# Mutating a nanobody against a bacterial glutathione S-transferase family protein

Target sequence: MKLYDNKMANSPRKVRMFMAEKNIDDIEMIEIDMMKGEHKTPEYRAIAPNSRIPALQLDDGTVIMESTAICRYLESLYPEPNLFGESPMEIASIEMWQARIYNELMIPLAMGFRHLHPAMSGLETQNKEYGEIQKNIGIKSLKYFNGVLSESKFVAGERYTFADIQMITTTDFFIGLNRLEIKDYPEIERHTALMSQRESFSA

Starting nanobody, numbered sequentially: QLQLVESGGGLVQAGGSMRLSCAASGSLIYYRIGWHRQAPGKQRELVAAIVLLFASYDDSVKGRFTISRDNTKNTVYLQMNSLKVEDTAVYYCARGLSLSSRDYQYWGQGTQVTVSS

Predicted starting complex, target first:
Amino acid sequence: MKLYDNKMANSPRKVRMFMAEKNIDDIEMIEIDMMKGEHKTPEYRAIAPNSRIPALQLDDGTVIMESTAICRYLESLYPEPNLFGESPMEIASIEMWQARIYNELMIPLAMGFRHLHPAMSGLETQNKEYGEIQKNIGIKSLKYFNGVLSESKFVAGERYTFADIQMITTTDFFIGLNRLEIKDYPEIERHTALMSQRESFSA
Amino acid sequence: QLQLVESGGGLVQAGGSMRLSCAASGSLIYYRIGWHRQAPGKQRELVAAIVLLFASYDDSVKGRFTISRDNTKNTVYLQMNSLKVEDTAVYYCARGLSLSSRDYQYWGQGTQVTVSS
Repeated sequence: MKLYDNKMANSPRKVRMFMAEKNIDDIEMIEIDMMKGEHKTPEYRAIAPNSRIPALQLDDGTVIMESTAICRYLESLYPEPNLFGESPMEIASIEMWQARIYNELMIPLAMGFRHLHPAMSGLETQNKEYGEIQKNIGIKSLKYFNGVLSESKFVAGERYTFADIQMITTTDFFIGLNRLEIKDYPEIERHTALMSQRESFSA
Repeated sequence: QLQLVESGGGLVQAGGSMRLSCAASGSLIYYRIGWHRQAPGKQRELVAAIVLLFASYDDSVKGRFTISRDNTKNTVYLQMNSLKVEDTAVYYCARGLSLSSRDYQYWGQGTQVTVSS
């Protein structure tokens, strides 16, 4: 199998962290230089028509896009340690939390970054008013998830799961890029420090 | 344990240029990296920081200093141009705990930069 990756991008990091937690080392890693536009070439679009990274190509040529879908496929091939839940309730809880973080926190913070940050002006048709609205939604969500983490060591409860991978890759990447201060969210800061102690953090 | 080693310091005349290097014994990609300096009798201060590809600078060095990185060598650089006598300090490289943390946990031993008039 081949994983099309970029070491500086947020979404591929989720798959690398997941693979590291499972000690998966038999997948060929292919770096796509997004700064040079390699993800937009006809060669890459033949693999991933949406020009997005990551993409997992199976030995038969089948391609799985979306970092969560890739991780779910890898969970079925490499079940230990379990990161998506065992009971129906645990499975639903982990999916609920990872989806809520993606939709309610990651997307607003990403839109804030894309529409407000000067470095994105050449890559994004920016709308500053939209960017401010999205950033404010993201700030409210940070406050909410800080409260969730005040009642729970990990996102989905007592153990590390894919919901923590979704959380850390969102908060670690986008808080600073939106010119926010992690110290204003002390339970998110605690969770970040906890995640930083894992070897997968630098995968 | 992660080790950070600064190099490239020395004596330079005002208006000159100098490049500092910070070599790490491990990955720097998912960590905030900062160049700090401490002049005699002053508190240590952040001069420049890099998070992934995004750099930030103290106002006193903006436009004169450039932070950059080479991830294949686990190395971060500080290019210092148009140096002033007030840039004289011991310069430290530091790595934070994460991309988002402004707390620097790992520090090098520092390299002296002396700017003569």

All structures and outcomes here are computed predictions, untested by experiment.

## 1. Tyr30Asn + Leu97Gly

In the binder's CDR1 loop, Tyr30 rests on target Arg13 and hydrogen-bonds to Arg16 and the Lys7 backbone. CDR3 Leu97 grazes target Ser196 and Phe201. With both mutations, the binder's predicted hold tightens, and this mutant becomes the parent.

Asn30 keeps target Arg13 and bonds to the Ala203 backbone, while binder Asp103 gains a salt bridge to target Lys183. Glycine's flexibility may help CDR3 settle, but either mutation could be responsible.

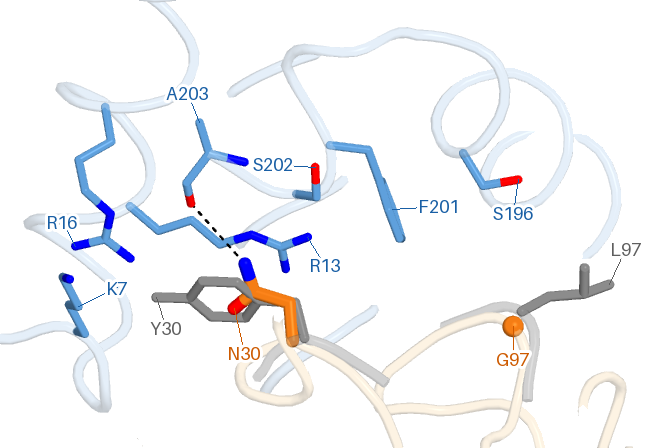
Tyr30Asn + Leu97Gly near target Arg13, Phe201 and Ala203, with old side chains gray, new ones orange and target residues blue. In every panel, a dashed line is a polar contact in that particular model; only those that persist from model to model count as bonds in the text.

## 2. Phe54Leu + Ser98Met + Arg102Asn

CDR2 Phe54 lies against target Phe113, His117, Ala119 and Leu177. In CDR3, Ser98 hydrogen-bonds to target Asp172, and Arg102 pairs with target Glu181. All told, the mutant is predicted to bind far more weakly.

No reliable binding mode emerges, possibly because an aromatic ring, a hydroxyl and a charge disappear together.

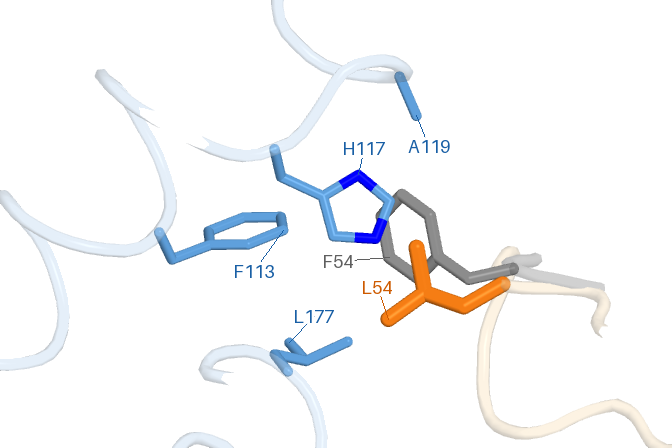
Phe54Leu, overlaid on the parent's pose, near target Phe113 and Leu177.

## 3. Leu52Trp + Ser98His

CDR2 Leu52 touches target Met8 and Phe173, while binder Ser98 meets target Asp172 and Phe201. These mutations are expected to weaken binding greatly.

Trp52 adds target Phe113 and a bond to the Met8 backbone, but His98 trades target Asp172 for Thr192. Contacts also lapse at binder positions 30, 100 and 102, suggesting that the bulky rings displace the loops.

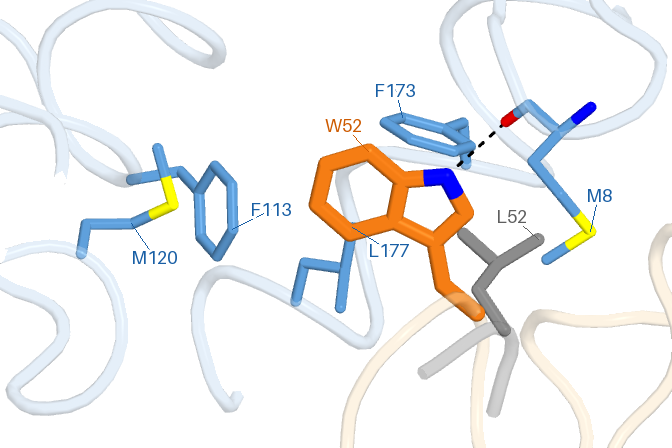
Leu52Trp near target Met8, Phe113 and Phe173.

## 4. Leu52Val + Gly96Ala

Binder Leu52 sits against target Met8 and Phe173; CDR3 Gly96 has no lasting partner. Of parent and mutant, neither is the better predicted binder, so the parent stays.

Val52 keeps both contacts, so a shorter hydrophobe appears sufficient. Ala96 still engages nothing.

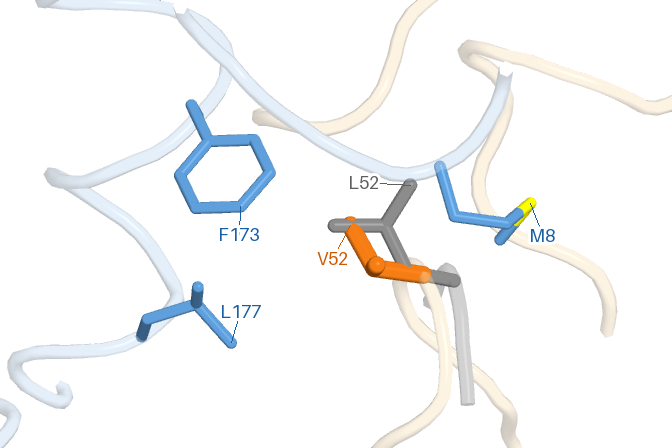
Leu52Val near target Met8 and Phe173.

## 5. Leu52Val + Ala55Gly + Arg102Lys

The same shortening accompanies mutations at CDR2 Ala55, which lacks a steady contact, and binder Arg102, the partner of target Glu181. In the prediction, the mutant outperforms the parent and replaces it.

Lys102 preserves the salt bridge, binder Val51 gains target Leu177, and binder Phe54 gains target Met120. Gly55 may let CDR2 lie closer, though its effect is not isolated.

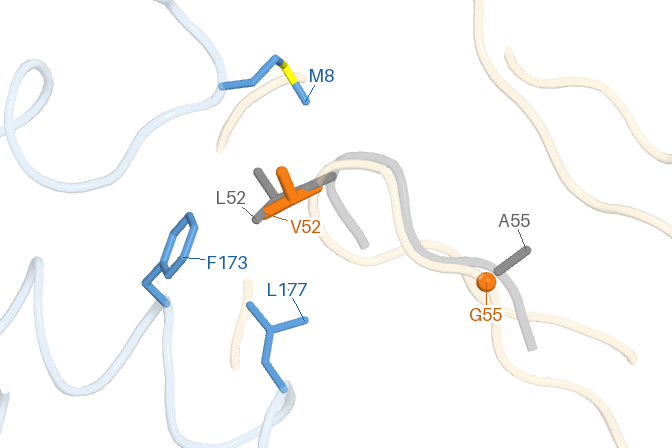
Leu52Val + Ala55Gly with target Met8, Phe173 and Leu177.

## 6. Tyr31Leu + Phe54Val

CDR1 Tyr31 covers target Phe201 and Ser202, and binder Phe54 occupies the largely nonpolar patch around target Phe113. With both rings removed, the modelled hold loosens sharply.

Leu31 has no stable contact, and Val54 loses target Ala119 and Met120. These smaller side chains probably lack the necessary reach.

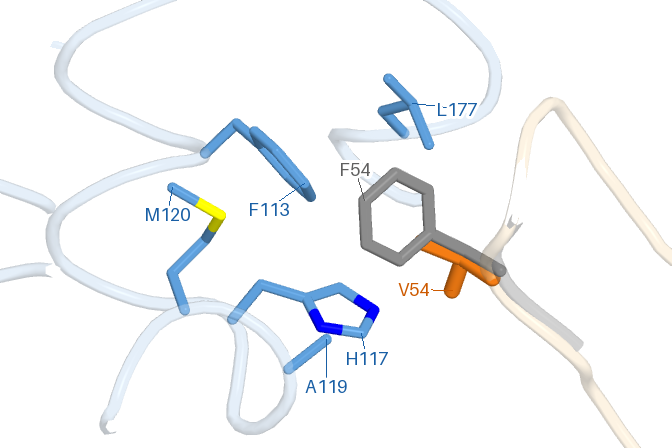
Phe54Val near target Phe113, Ala119 and Met120.

## 7. Tyr31Glu + Phe54Tyr

Of the same two binder rings, the one on target Phe201 becomes an acid and the one on target Phe113 acquires a hydroxyl. Overall, computed binding is much weaker.

The mutant cannot be placed with confidence. Burying polar groups against nonpolar surfaces is a plausible cost.

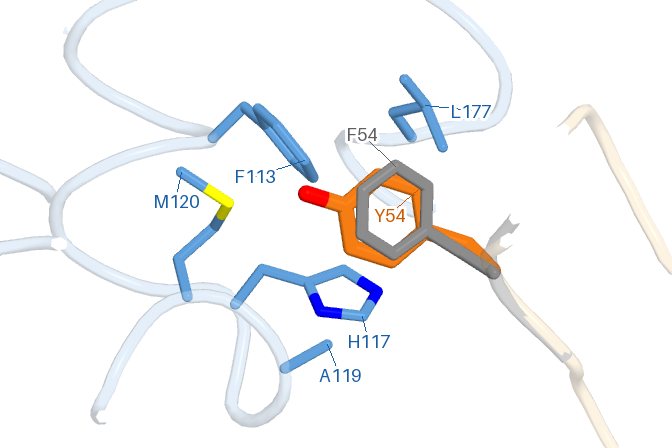
Phe54Tyr, overlaid on the parent's pose, near target Phe113 and Met120.

## 8. Gly97Arg + Ser98Ala + Asp103Glu

Binder Gly97 skims target Ser196 and Phe201, binder Ser98 bonds to target Asp172, and binder Asp103 pairs with target Lys183. The combination is expected to weaken binding severely.

No dependable complex is available to explain this. Arginine, by far the largest size change, may crowd the interface.

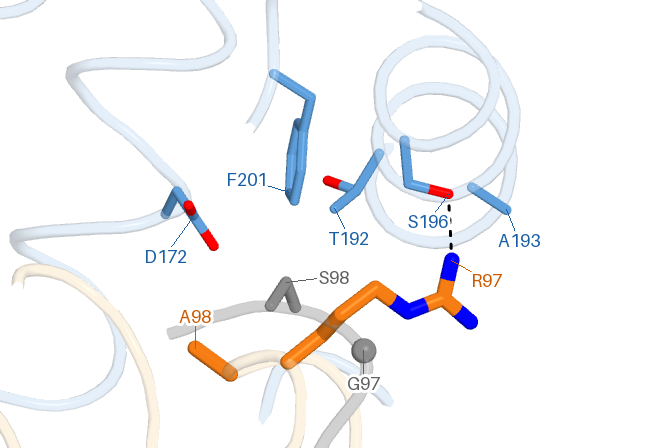
Gly97Arg + Ser98Ala with target Asp172, Ser196 and Phe201.

## 9. Ser56Asp + Ser98Ala + Lys102Arg

CDR2 Ser56 has no regular partner, while binder Ser98 and Lys102 engage target Asp172 and Glu181, respectively. Between parent and mutant, the prediction favors neither, and the parent remains.

Asp56 only brushes target Arg179, and Arg102 keeps the salt bridge. Ala98 stays on target Phe201 without the hydrogen bond, which seems dispensable or compensated here.

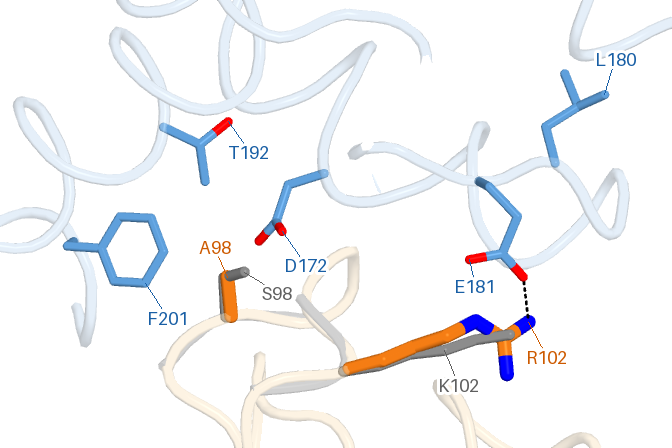
Ser98Ala + Lys102Arg near target Asp172, Glu181 and Phe201.

## 10. Phe54Ile + Gly97Met + Ser98Trp

Binder Phe54 covers the target's Phe113 patch, and binder Gly97 and Ser98 lie beside target Phe201. The mutant performs far worse than the parent in predicted binding.

No convincing arrangement results. Added bulk in CDR3, loss of the CDR2 ring, or both could be the cause.

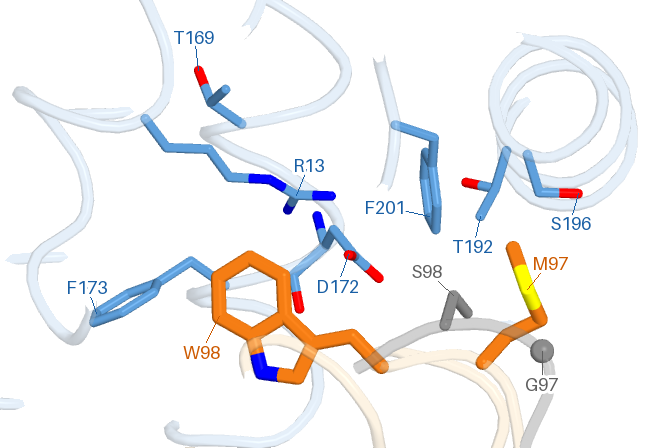
Gly97Met + Ser98Trp, overlaid on the parent's pose, near target Asp172 and Phe201.

## 11. Ile29Ala + Asn30Tyr + Lys102Arg

CDR1 Ile29 leans on target Lys7, binder Asn30 meets target Arg13 and the Phe201 and Ala203 backbones, and binder Lys102 pairs with target Glu181. With these mutations, the predicted hold loosens greatly.

Tyr30 bonds to target Arg16 and the Lys7 and Ala9 backbones, and Arg102 keeps the bridge. However, Ala29 nearly loses target Lys7, and packing thins in CDR2 and CDR3. The new hydrogen bonds apparently cannot offset a poorer fit.

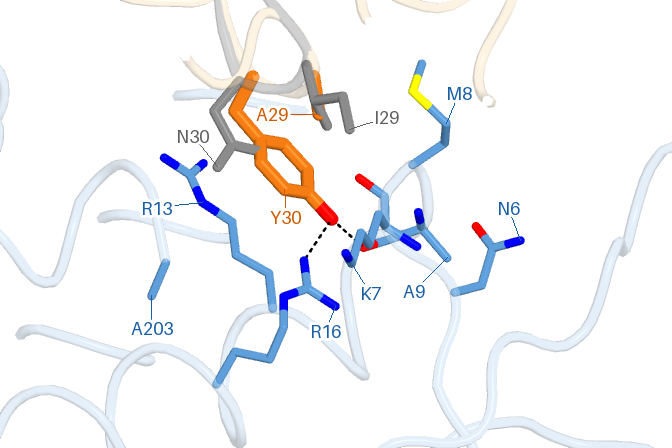
Ile29Ala + Asn30Tyr near target Lys7, Arg13 and Arg16.

## 12. Ser56Asp + Lys102Arg + Asp103Glu

Binder Ser56 is unengaged, while binder Lys102 and Asp103 pair with target Glu181 and Lys183. All told, the mutant is predicted to bind more strongly, and it becomes the parent.

Asp56 forms a salt bridge with target Arg179. Both existing bridges persist, as Arg102 adds hydrogen bonds to the target's Arg179 and Leu180 backbones and the longer Glu103 lies against target Lys183. Binder Ser98 loses its bond to target Asp172. Mutant 9 shares two of these mutations without benefit, so Glu103 or retaining Ser98 probably matters.

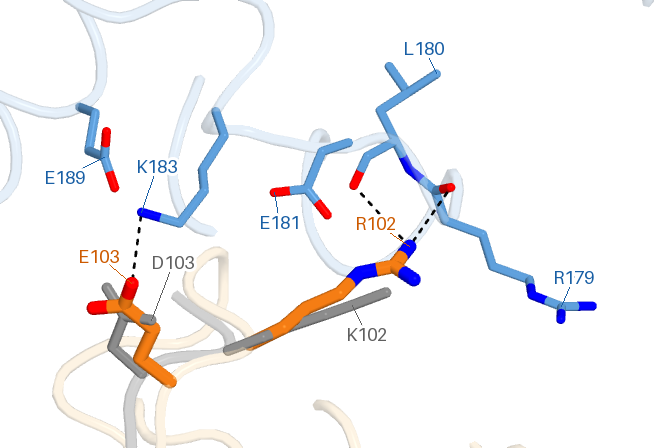
Lys102Arg + Asp103Glu near target Arg179, Glu181 and Lys183.

## 13. Ser98Ala + Arg102Lys

Binder Ser98 now touches only target Phe201, and binder Arg102 grips target Glu181 and the adjacent backbone. The pair of mutations is expected to weaken binding substantially.

Ala98 keeps its contact, and Lys102 keeps the salt bridge but loses the backbone bonds. Binder Val51, Val52 and Ser100 also shed packing. Lysine is acceptable in mutant 5, so any advantage of arginine's branched hydrogen-bond donors likely depends on context.

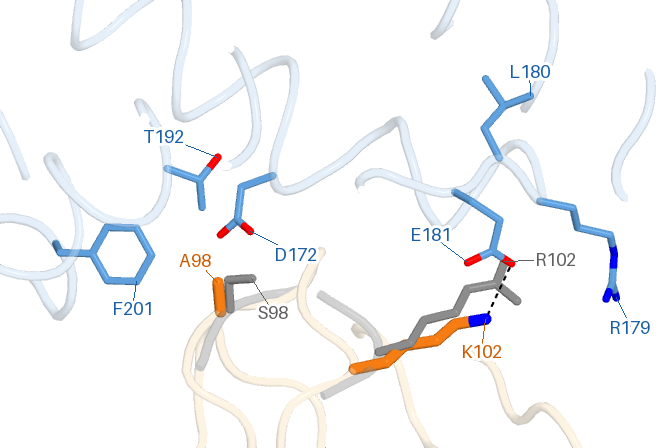
Ser98Ala + Arg102Lys near target Arg179, Glu181 and Phe201.

## 14. Asn30Asp + Tyr31Arg + Phe54Arg

Binder Asn30, Tyr31 and Phe54, resting respectively on target Arg13, Phe201 and Phe113, all become charged. Of the two designs, the better predicted binder is the parent, by far.

The mutant finds no well-defined orientation, perhaps because arginines are poor substitutes for rings on hydrophobic surfaces.

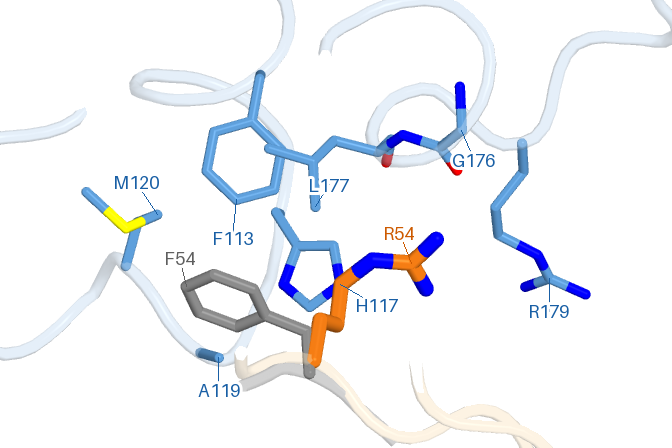
Phe54Arg, overlaid on the parent's pose, near target Phe113, Leu177 and Arg179.

## 15. Ser100Asn + Glu103Gln

CDR3 Ser100 bonds to target Asp172 through both backbone and hydroxyl, and binder Glu103 pairs with target Lys183. As modelled, the mutant fares much worse than the parent.

Asn100 bonds instead to the target backbone at Thr171, Asp172 and Gly176, while neutral Gln103 disengages. Losing the hold on these charged target side chains is the likely cost.

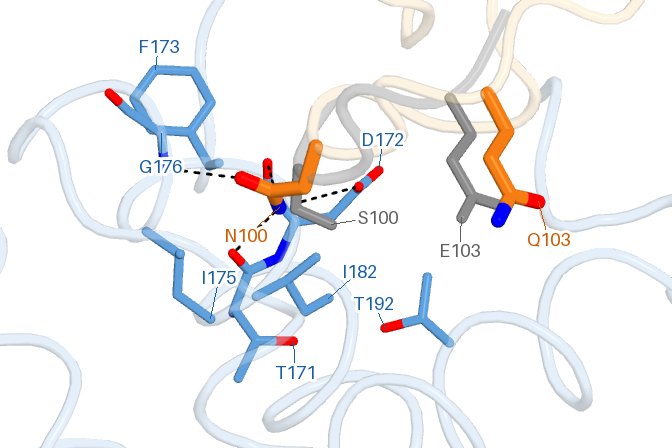
Ser100Asn + Glu103Gln with target Thr171, Asp172 and Gly176.

## 16. Val51Ile + Arg102Tyr + Glu103Arg

CDR2 Val51 touches target Gly176, and binder Arg102 and Glu103 bridge to target Glu181 and Lys183. With these mutations, the computed hold slackens markedly.

Ile51 adds target Leu177, Tyr102 lies on target Ile182 and Lys183, and Arg103 pairs with target Glu189. These gains seem insufficient to replace the original bridges and Arg102's bonds to the target backbone.

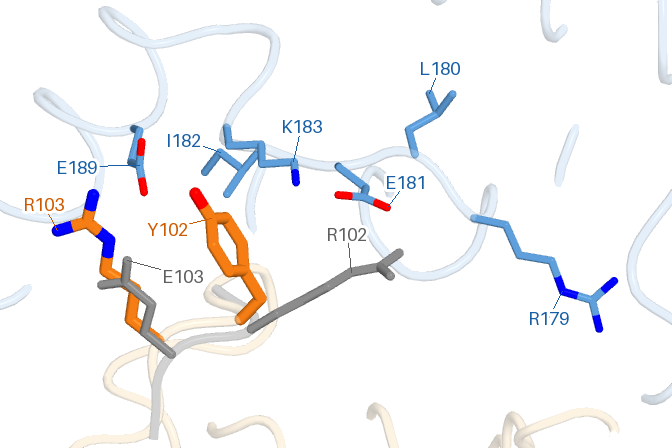
Arg102Tyr + Glu103Arg near target Glu181, Lys183 and Glu189.

## 17. Val52Met + Phe54Tyr + Ser98Asp

Binder Val52 and Phe54 share target Leu177 among their nonpolar partners, and binder Ser98 touches target Phe201. Altogether, the mutant is predicted to bind far more weakly.

Met52 loses target Leu177, Tyr54 adds target Met120, and binder Tyr31 loses its packing. Asp98 sits near target Asp172, suggesting charge repulsion.

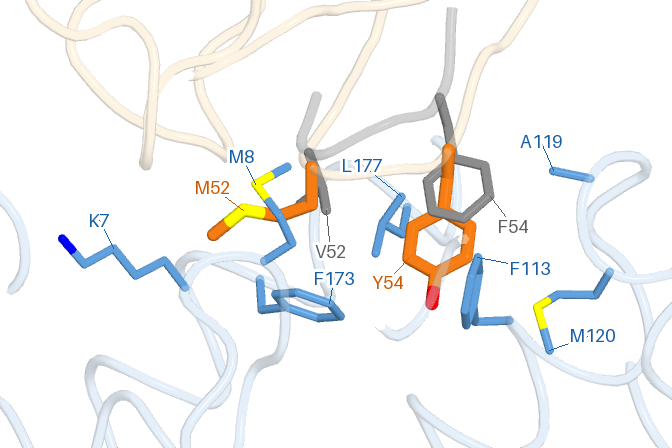
Val52Met + Phe54Tyr near target Met8, Met120 and Leu177.

## What the target wants

The best design is mutant 12, predicted to bind far better than the start. It carries Tyr30Asn + Leu52Val + Ala55Gly + Ser56Asp + Leu97Gly + Asp103Glu.

Final sequence: QLQLVESGGGLVQAGGSMRLSCAASGSLINYRIGWHRQAPGKQRELVAAIVVLFGDYDDSVKGRFTISRDNTKNTVYLQMNSLKVEDTAVYYCARGGSLSSREYQYWGQGTQVTVSS

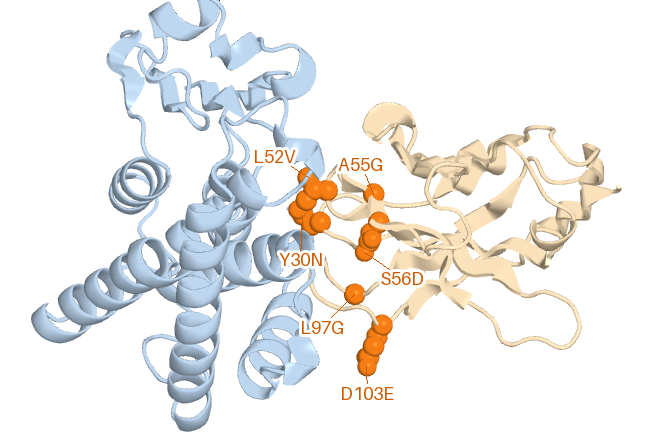
The final complex, with the target pale blue, the binder pale orange and side chains differing from the start as orange spheres.

The predictions favor hydrophobic binder residues over the target's nonpolar surfaces: Ile29, Val52 and Leu53 around target Met8, Phe54 on target Phe113 and Leu177, and Tyr31 on target Phe201. Compact Asn30 and glycines at binder positions 55 and 97 accompany the gains.

They also favor polar complementarity. Binder Leu99 and Ser100 hydrogen-bond to target Asp172, while binder Asp56, Arg102 and Glu103 match the alternating charges of target Arg179, Glu181 and Lys183.

Although the mutations come in groups, the predictions argue against replacing the binder's rings at 31 and 54, adding bulk at 52, 97 or 98, placing an acid beside target Asp172, or removing the matched charges at binder positions 102 and 103.